Interface edits in an antibody Fv against a Pseudomonas antitoxin

The target is a Pseudomonas protein containing an antitoxin Xre/MbcA/ParS-like toxin-binding domain.

Target sequence: MIQNGISGSLERIAAASRLAEKVFESRPAAAQWMAKPNKALGGSAPVMLCETEIGARQVRSALLALEWGGTV

Starting Fv, numbered sequentially along each chain: VH: QVQLVQSGAEVKKPGASVKVSCKASGYTFTFAVIHWVRQAPGQGLEWMGRIDAGDGDTKYAPRLQDRVTMTRDTSTSTVYMELSSLRSEDTAVYYCARLSSVGSAYWGQGTTVTVSS VL: DVVMTQSPLSLPVTLGQPASISCKSSQSLVDSNGNNDLNWFQQRPGQSPRRLIYWASNRASGVPDRFSGSGSGTDFTLKISRVEAEDVGVYYCMQDLQDPFTFGQGTRLEIK

Predicted starting complex, target first:
């Protein structure tokens, strides 16, 4: 099967998007956050970071930080 | 839908403790961070602290950290806030809330705690 | 602790007219991502608080567009373009940049 890397990225994007929807309580706001370059993530959009498992973990950590609060 | 349901009103004497429960439904409990905020009669809001429902990690407001304890029970999707050595100044409505940095916040209905001699 | 100061503390408004509430913080609320970690809450009589605005200017889901937030750094404003009867209540700003989270004193909005 030649599309394993693409399938993995799509699964990671879907999982991150579901978590973002829970955090933002808004599908449009979550989609915007996933697509927008993010300084805390090194300037990459979260959707692009989901290309790798390490990047997807960084995206998950950023979303959980929003849930926890007190970023400083 | 997300729902936070708190335990009923409490009347306590000075020096006692109170333990308020907050049962969560409509989301994955182990991903939630639950905050506690209180409001004295006719007054504003005071943040008391938060608990990560997943790992039990806590952070308390420094003013209260020697008297407040937050715990959770994942089997019942419930968080608890216990305040000890109660004073009349602790008379307030106590709210549990899911307060992420973004989006909508979800608040429990509040629990009135009255401390009087 | 970050001190949050609201003005006015009491705000009588005629139905259909605009209202404006100021919130000032004792230090900048800009986080490492460039967001202003400033929230506005509404508490209607006898009800739990409700978030209207996060990150200074983002409306939470379901909040009418007559509510808008603005400002950056230490100076923030909540505006209601046309006050309705259901807007009666107390409005709080809150910072969640750092622990402990702190609220302004509240602004009581009344219909005169």
């Amino acid at each position: 099967m030649i599309q394993n890397g693409i399938s993995g990225s799509l699964e990671r994007i879907a999982a991150a998007s579901r978590l973002a929807e829970k955090v933002f309580e808004s599908r449009p706001a979550a989609a915007q956050w996933m697509a927008k370059p993010n300084k805390a993530l090194g300037g990459s959009a979260p959707v692009m970071l989901c290309e790798t498992e390490i990047g997807a973990r960084q995206v998950r950590s950023a979303l959980l930080a929003l849930e926890w609060g007190g970023t400083v | 839908q997300v729902q936070l349901v708190q335990s009923g009103a409490e009347v306590k004497k000075p020096g006692a403790s109170v333990k308020v429960s907050c049962k969560a439904s409509g989301y994955t409990f182990t991903f939630a961070v639950i905050h506690w905020v209180r409001q004295a009669p006719g007054q504003g809001l005071e943040w008391m602290g938060r608990i990560d429902a997943g790992d039990g990690d806590t952070k308390y407001a420094p003013r209260l950290q020697d008297r407040v304890t937050m715990t959770r029970d994942t089997s019942t999707s419930t968080v608890y806030m216990e305040l000890s050595s109660l004073r009349s100044e602790d008379t307030a409505v106590y709210y549990c809330a899911r307060l992420s940095s973004v989006g909508s916040a979800y608040w429990g209905q509040g629990t009135t705690v009255t401390v009087s001699s | 602790d970050v001190v949050m100061t609201q003005s006015p503390l009491s705000l009588p408004v005629t139905l259909g007219q605009p209202a404006s509430i100021s919130c000032k913080s004792s230090q900048s609320l800009v986080d490492s991502n460039g967001n202003n970690d400033l929230n506005w809450f509404q508490q209607r009589p006898g009800q739990s608080p409700r978030r209207l605005i996060y990150w200074a200017s983002n409306r939470a889901s379901g909040v009418p567009d007559r509510f808008s937030g603005s400002g950056s750094g230490t100076d923030f404003t909540l505006k209601i373009s046309r006050v309705e009867a259901e807007d009666v209540g107390v409005y709080y700003c809150m910072q969640d940049l750092q622990d402990p989270f702190t609220f302004g004193q509240g602004t009581r909005l009344e219909i005169k």

Every structure and binding outcome described here is a computational prediction, not a measurement.

Following the edits VH Arg98 to Glu and VH Tyr106 to Asn, the Fv is predicted to bind far worse than the starting design. Arg98 forms salt bridges with target Glu25 and Glu67 and hydrogen-bonds to the target Lys22 backbone, while Tyr106 lies against Glu25 and hydrogen-bonds to it. The variant has no reliable pose, but a glutamate facing two acids probably repels them, and asparagine may be too short to replace the tyrosine. The start remains the working design.

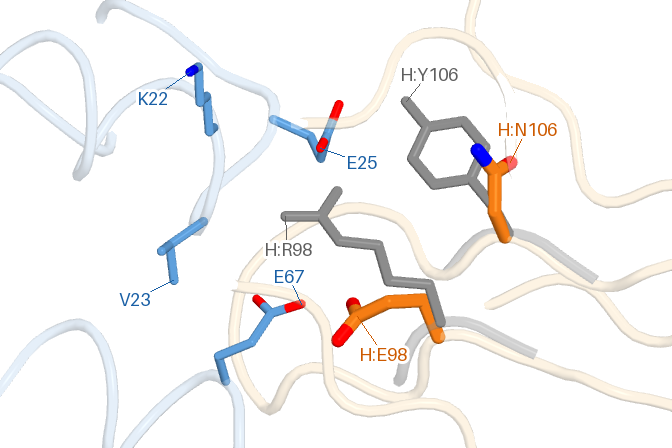
VH Arg98 to Glu and Tyr106 to Asn, overlaid on the earlier pose, with old side chains gray, new ones orange and target Lys22, Glu25 and Glu67 blue. These views use one predicted model apiece and draw its polar contacts as dashes; the text goes by what most predictions agree on, which may be fewer bonds.

Compared with the working design, the binder carrying VH Ser100 to Ala and VH Ser104 to Val shows a large predicted loss of affinity. Ser100 rests against target Glu67, and Ser104 grazes target Phe24 and Glu25. Removing hydroxyls beside acidic residues may cost polar interactions, although the new contacts are uncertain. Both serines stay.

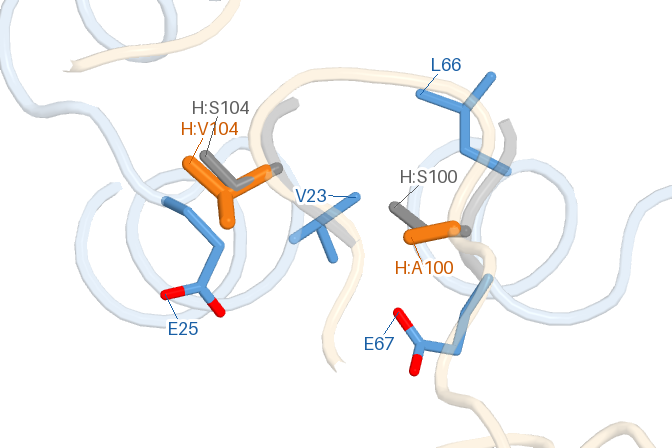
VH Ser100 to Ala and Ser104 to Val, overlaid near target Glu25 and Glu67.

VH Phe31 to Arg with VH Ser101 to Arg is a predicted improvement. The pose shifts, and position 31 moves from target Leu64 to Trp68. Arg101 keeps the packing and main-chain hydrogen bond with target Leu66, while its longer side chain bonds to the target Gly70 backbone instead of that of Leu66. VH Ser104 gains a hydrogen bond to target Glu25, and VH Arg50 loses its hold on Trp68. Either edit could explain the gain, and both enter the working design.

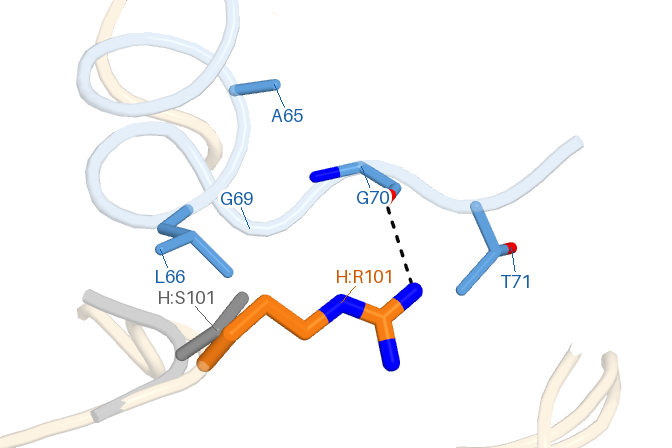
VH Ser101 to Arg beside target Leu66 and Gly70.

Introducing VH Gly103 to Phe and VL Phe101 to Tyr sharply decreases predicted affinity. Gly103 skims target Val23, Phe24 and Glu25, and VL Phe101 only brushes target Gly69. No dependable pose emerges, but the CDR-H3 loop may lack room for a ring at 103 or need glycine's flexibility. Neither edit is kept.

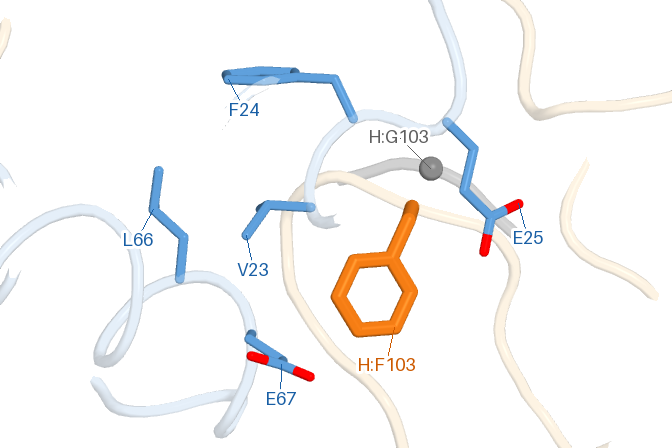
VH Gly103 to Phe beside target Val23, Phe24 and Glu25.

With VH Ser104 to Lys and VL Tyr54 to Asp, modelled binding gets much worse, and the pair is dropped. Ser104 bonds to target Glu25 through both backbone and hydroxyl, while the framework residue Tyr54 lightly touches target Phe24 and Ala29. The variant cannot be placed reliably. Lysine may spoil the serine's geometry despite its complementary charge, and aspartate may suit the nonpolar neighbors poorly.

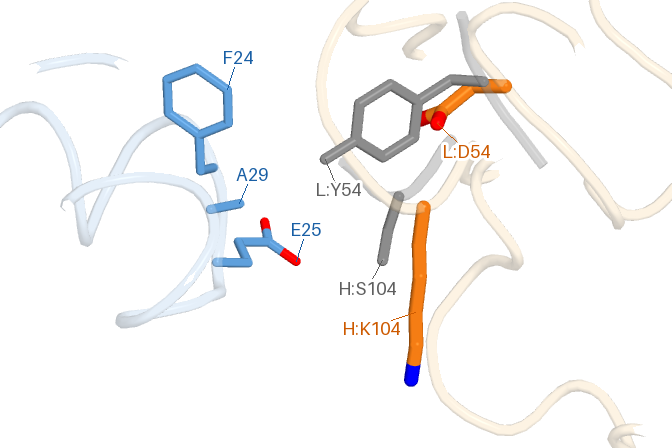
VH Ser104 to Lys and VL Tyr54 to Asp near target Phe24, Glu25 and Ala29.

After VH Tyr27 to Asn and VH Arg101 to Ser, the target is expected to be bound far more weakly. Position 27 makes no lasting contact in either form. Serine keeps hold of target Leu66 but loses the bond to target Gly70, and the return of VH Arg50 to target Trp68 does not compensate. This suggests that Arg101 matters, though Tyr27 may also support its own loop. Both are retained.

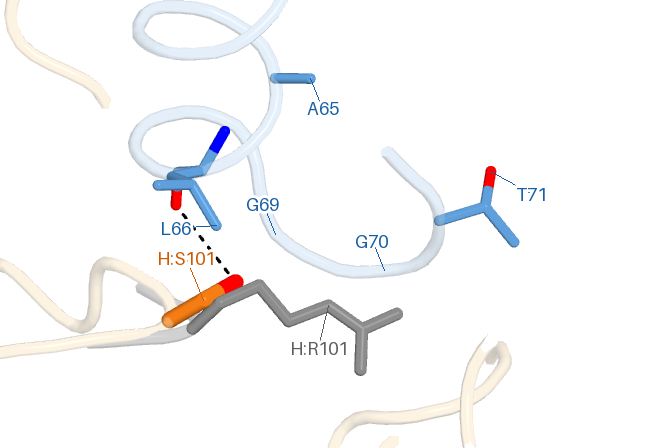
VH Arg101 to Ser beside target Leu66 and Gly70.

Relative to the working design, the Fv with VH Arg31 to His and VH Arg101 to Tyr shows a steep fall in computed affinity. Arg31 lies against target Trp68, and Arg101 spans target Leu66 and Gly70. Stiffer rings may be unable to follow these flexible side chains, though there is no trustworthy pose to confirm it. The arginines stay.

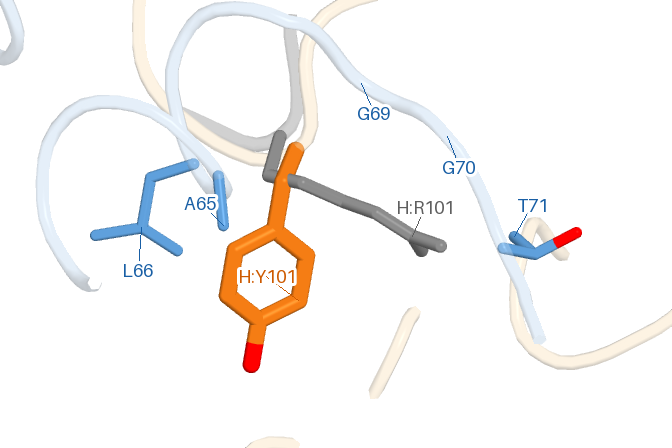
VH Arg101 to Tyr, overlaid near target Leu66 and Gly70.

VH Arg101 to Tyr with VH Val102 to Tyr is predicted to be a severe impairment, and is set aside. Val102 sits in a hydrophobic patch of target Val23, Phe24 and Leu66. The new arrangement is unresolved, but tyrosine is plausibly too large there, and replacing Arg101 again endangers the bond to target Gly70.

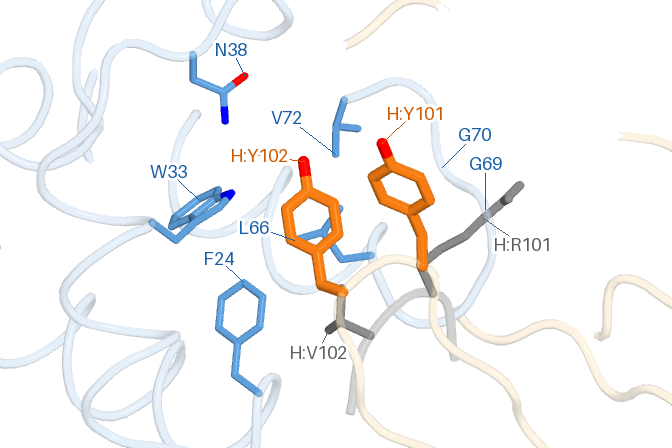
VH Arg101 to Tyr and Val102 to Tyr near target Phe24, Leu66 and Gly70.

Making the edits VL Ser32 to Ala and VL Trp55 to Phe greatly lowers expected affinity. Position 32 grazes target Lys39 either way. Trp55, however, covers both target Phe24 and Leu66, whereas the smaller phenylalanine reaches only Leu66. That lost aromatic contact is the likelier cause, and the working design stands.

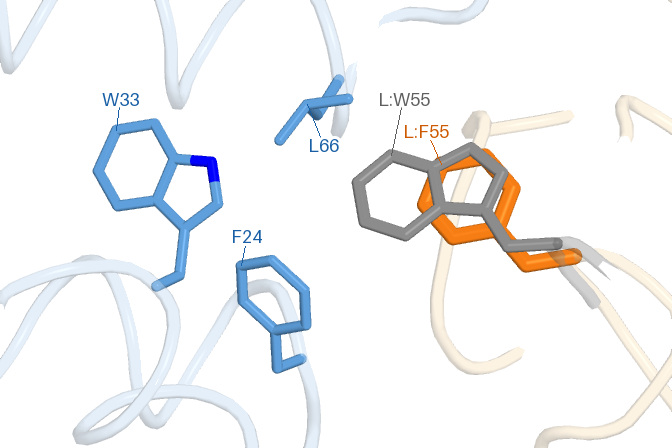
VL Trp55 to Phe beside target Phe24, Trp33 and Leu66.

For VH Arg31 to Tyr and VH Leu99 to Arg, predicted binding becomes far weaker. Arg31 contacts target Trp68, while Leu99 scarcely meets target Gly69. With no reliable pose for the variant, these modest contacts do not explain so large a loss. Neither edit carries forward.

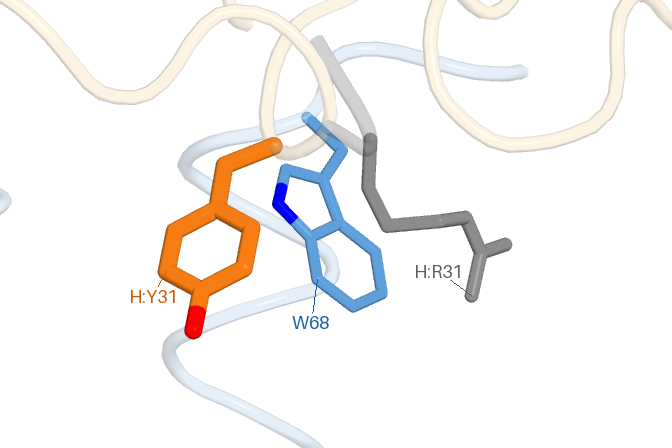
VH Arg31 to Tyr, overlaid near target Trp68.

Following VH Gly103 to Tyr and VL Ser61 to Asp, the Fv is expected to bind much worse, and both edits are discarded. Each original residue lightly touches target Glu25, and the variant's placement is uncertain. A second aromatic residue faring badly at 103 fits a need for glycine, but Asp61 could also repel Glu25.

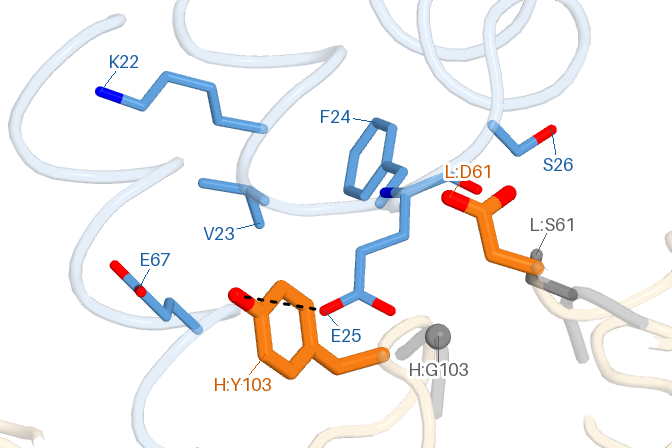
VH Gly103 to Tyr and VL Ser61 to Asp near target Phe24 and Glu25.

Against the working design, the binder bearing VH Arg31 to Phe and VH Ser104 to Arg shows a loss of predicted affinity. Phenylalanine preserves the packing against target Trp68. Arg104 forms a salt bridge with target Glu25 but gives up the serine's two hydrogen bonds, which suggests that close fit may count for more here than charge. The pair is not adopted.

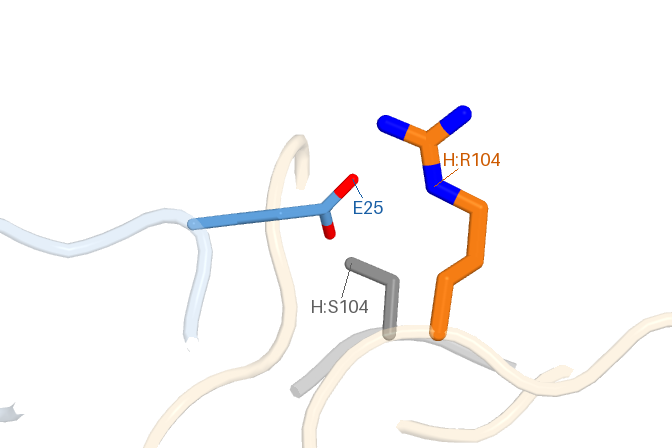
VH Ser104 to Arg beside target Glu25.

VH Arg31 to Tyr with VL Ser32 to Lys is a predicted impairment. Tyr31 leaves target Trp68 and only brushes target Glu67, while position 32 trades a glancing contact with target Lys39 for packing against Val72. The new packing may not repay the loss at Trp68. The working design is unchanged.

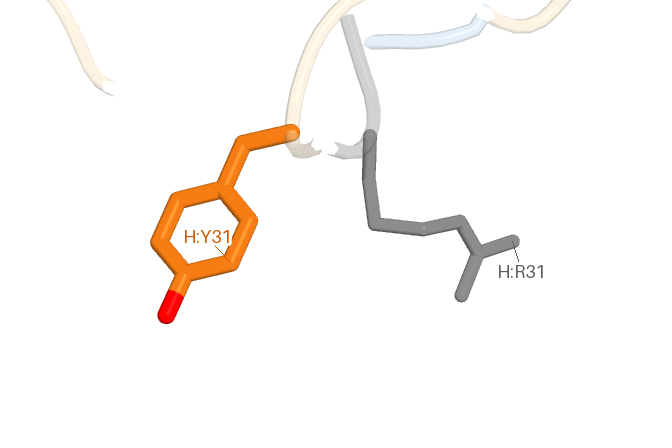
VH Arg31 to Tyr, overlaid on the new pose, with no target residue near enough to draw.

Introducing VH Ser100 to Thr and VH Arg101 to Ala strongly reduces computed affinity. Threonine still touches target Glu67 but no longer bonds to its backbone, and alanine holds target Leu66 but cannot reach Gly70. Elsewhere, VL Asn33 loses its bond to target Ala40 as VL Ser61 gains one to target Glu25. The missing CDR-H3 bonds probably contribute, and both edits are dropped.

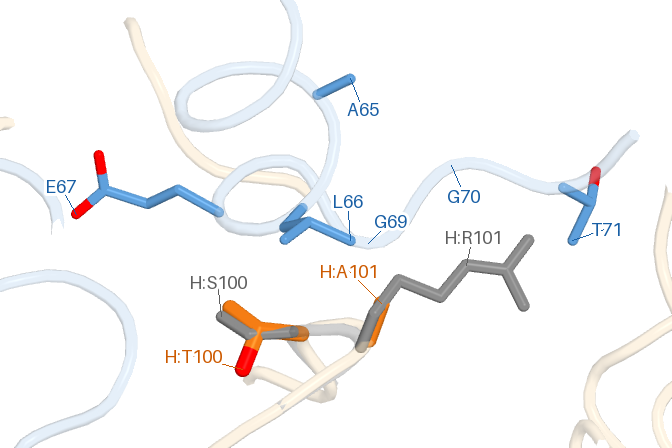
VH Ser100 to Thr and Arg101 to Ala near target Leu66, Glu67 and Gly70.

With VH Ala53 to Leu and VL Asn33 to Phe, modelled binding gets better. Neither residue at 53 makes a steady contact. Phe33 gives up a hydrogen bond to the target Ala40 backbone but lies against both Ala40 and Val72, nonpolar partners suited to a ring. The pose shifts, bringing VH Arg31 onto target Leu64 and VH Val33 onto target Glu67, while VH Ser104 releases target Glu25 and VL Trp55 leaves target Phe24. The gain may reflect this whole rearrangement, and the variant becomes the working design.

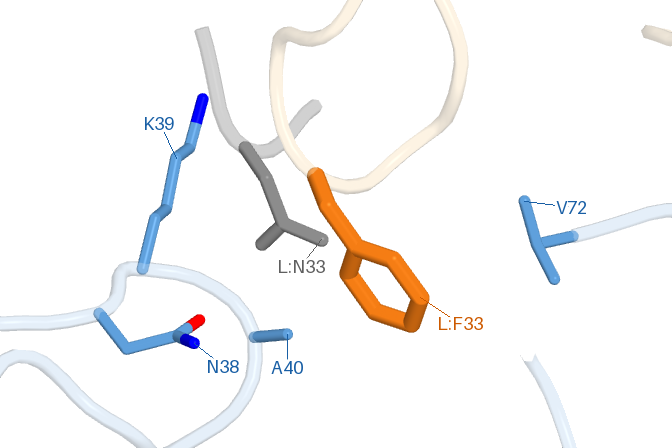
VL Asn33 to Phe beside target Ala40 and Val72.

After VH Val33 to Ala and VH Leu53 to Ala, the target is predicted to be bound more tightly. Position 53 still has no steady contact. Ala33 keeps valine's packing against target Trp68 and exchanges its contacts with target Glu67 for a main-chain hydrogen bond with Trp68, perhaps because a smaller side chain lets the backbones approach. In the shifted pose, VH His35 bonds to the target Gly69 backbone, and VH Arg50 moves from Trp68 to Gly70. Both edits are carried forward.

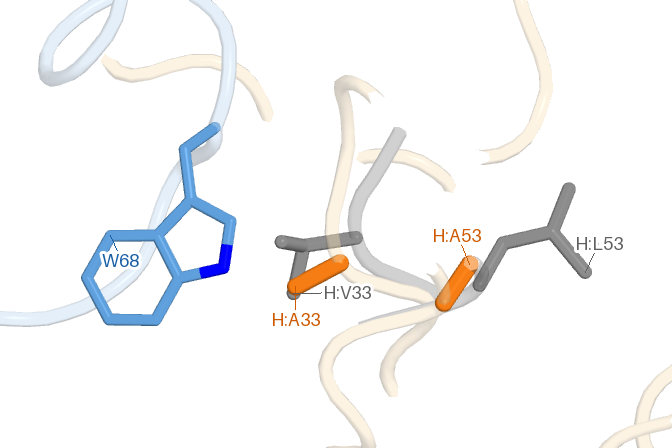
VH Val33 to Ala and Leu53 to Ala, overlaid on the new pose with target Trp68.

Compared with the working design, the binder carrying VH Ala33 to Thr and VL Phe33 to Asn shows about the same predicted affinity. Threonine preserves both contacts with target Trp68, and asparagine still rests on target Ala40, although VH Ser100 loses its bond to the target Glu67 backbone. Both positions seem to allow some variation, unless the edits offset each other. The working design is retained.

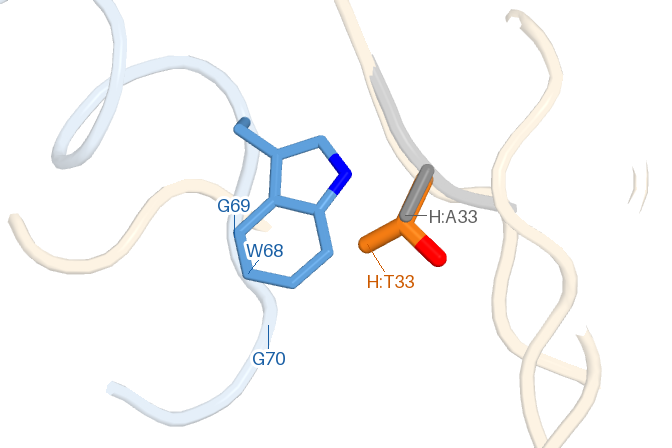
VH Ala33 to Thr beside target Trp68, Gly69 and Gly70.

The best design overall carries VH Phe31 to Arg, VH Val33 to Ala, VH Ser101 to Arg and VL Asn33 to Phe. It is predicted to bind far better than the start, with a confidently modelled interface.

Final sequence: VH: QVQLVQSGAEVKKPGASVKVSCKASGYTFTRAAIHWVRQAPGQGLEWMGRIDAGDGDTKYAPRLQDRVTMTRDTSTSTVYMELSSLRSEDTAVYYCARLSRVGSAYWGQGTTVTVSS VL: DVVMTQSPLSLPVTLGQPASISCKSSQSLVDSFGNNDLNWFQQRPGQSPRRLIYWASNRASGVPDRFSGSGSGTDFTLKISRVEAEDVGVYYCMQDLQDPFTFGQGTRLEIK

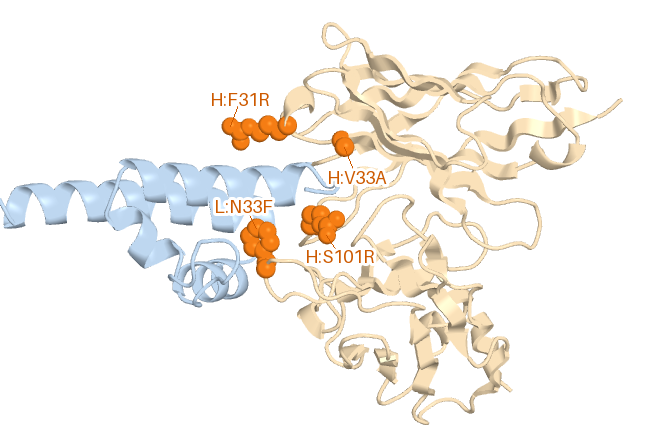
The final complex, with the target pale blue, the binder pale orange and side chains that differ from the start as orange spheres.

The predictions favor a binder that grips the target backbone from Leu66 to Gly70, covers the hydrophobic patch around Phe24 and complements Glu25 and Glu67. Because the edits come in pairs, the preference at each position is an inference. VH CDR-H3 carries much of the interface, with Arg98 supplying positive charge, Ser100, Ser104 and Tyr106 supplying hydroxyls, Arg101 reaching target Gly70, and compact Val102 sharing the patch with the broad ring of VL Trp55.

Around this core, the models favor arginine at VH 31, despite nearby target Arg60, a small residue such as alanine or threonine at VH 33 against target Trp68, and phenylalanine or asparagine at VL 33 against target Ala40. They disfavor acids near target Glu25, aromatic rings at VH 101 to 103, short side chains at VH 101, long basic ones at VH 104 and a smaller ring at VL 55.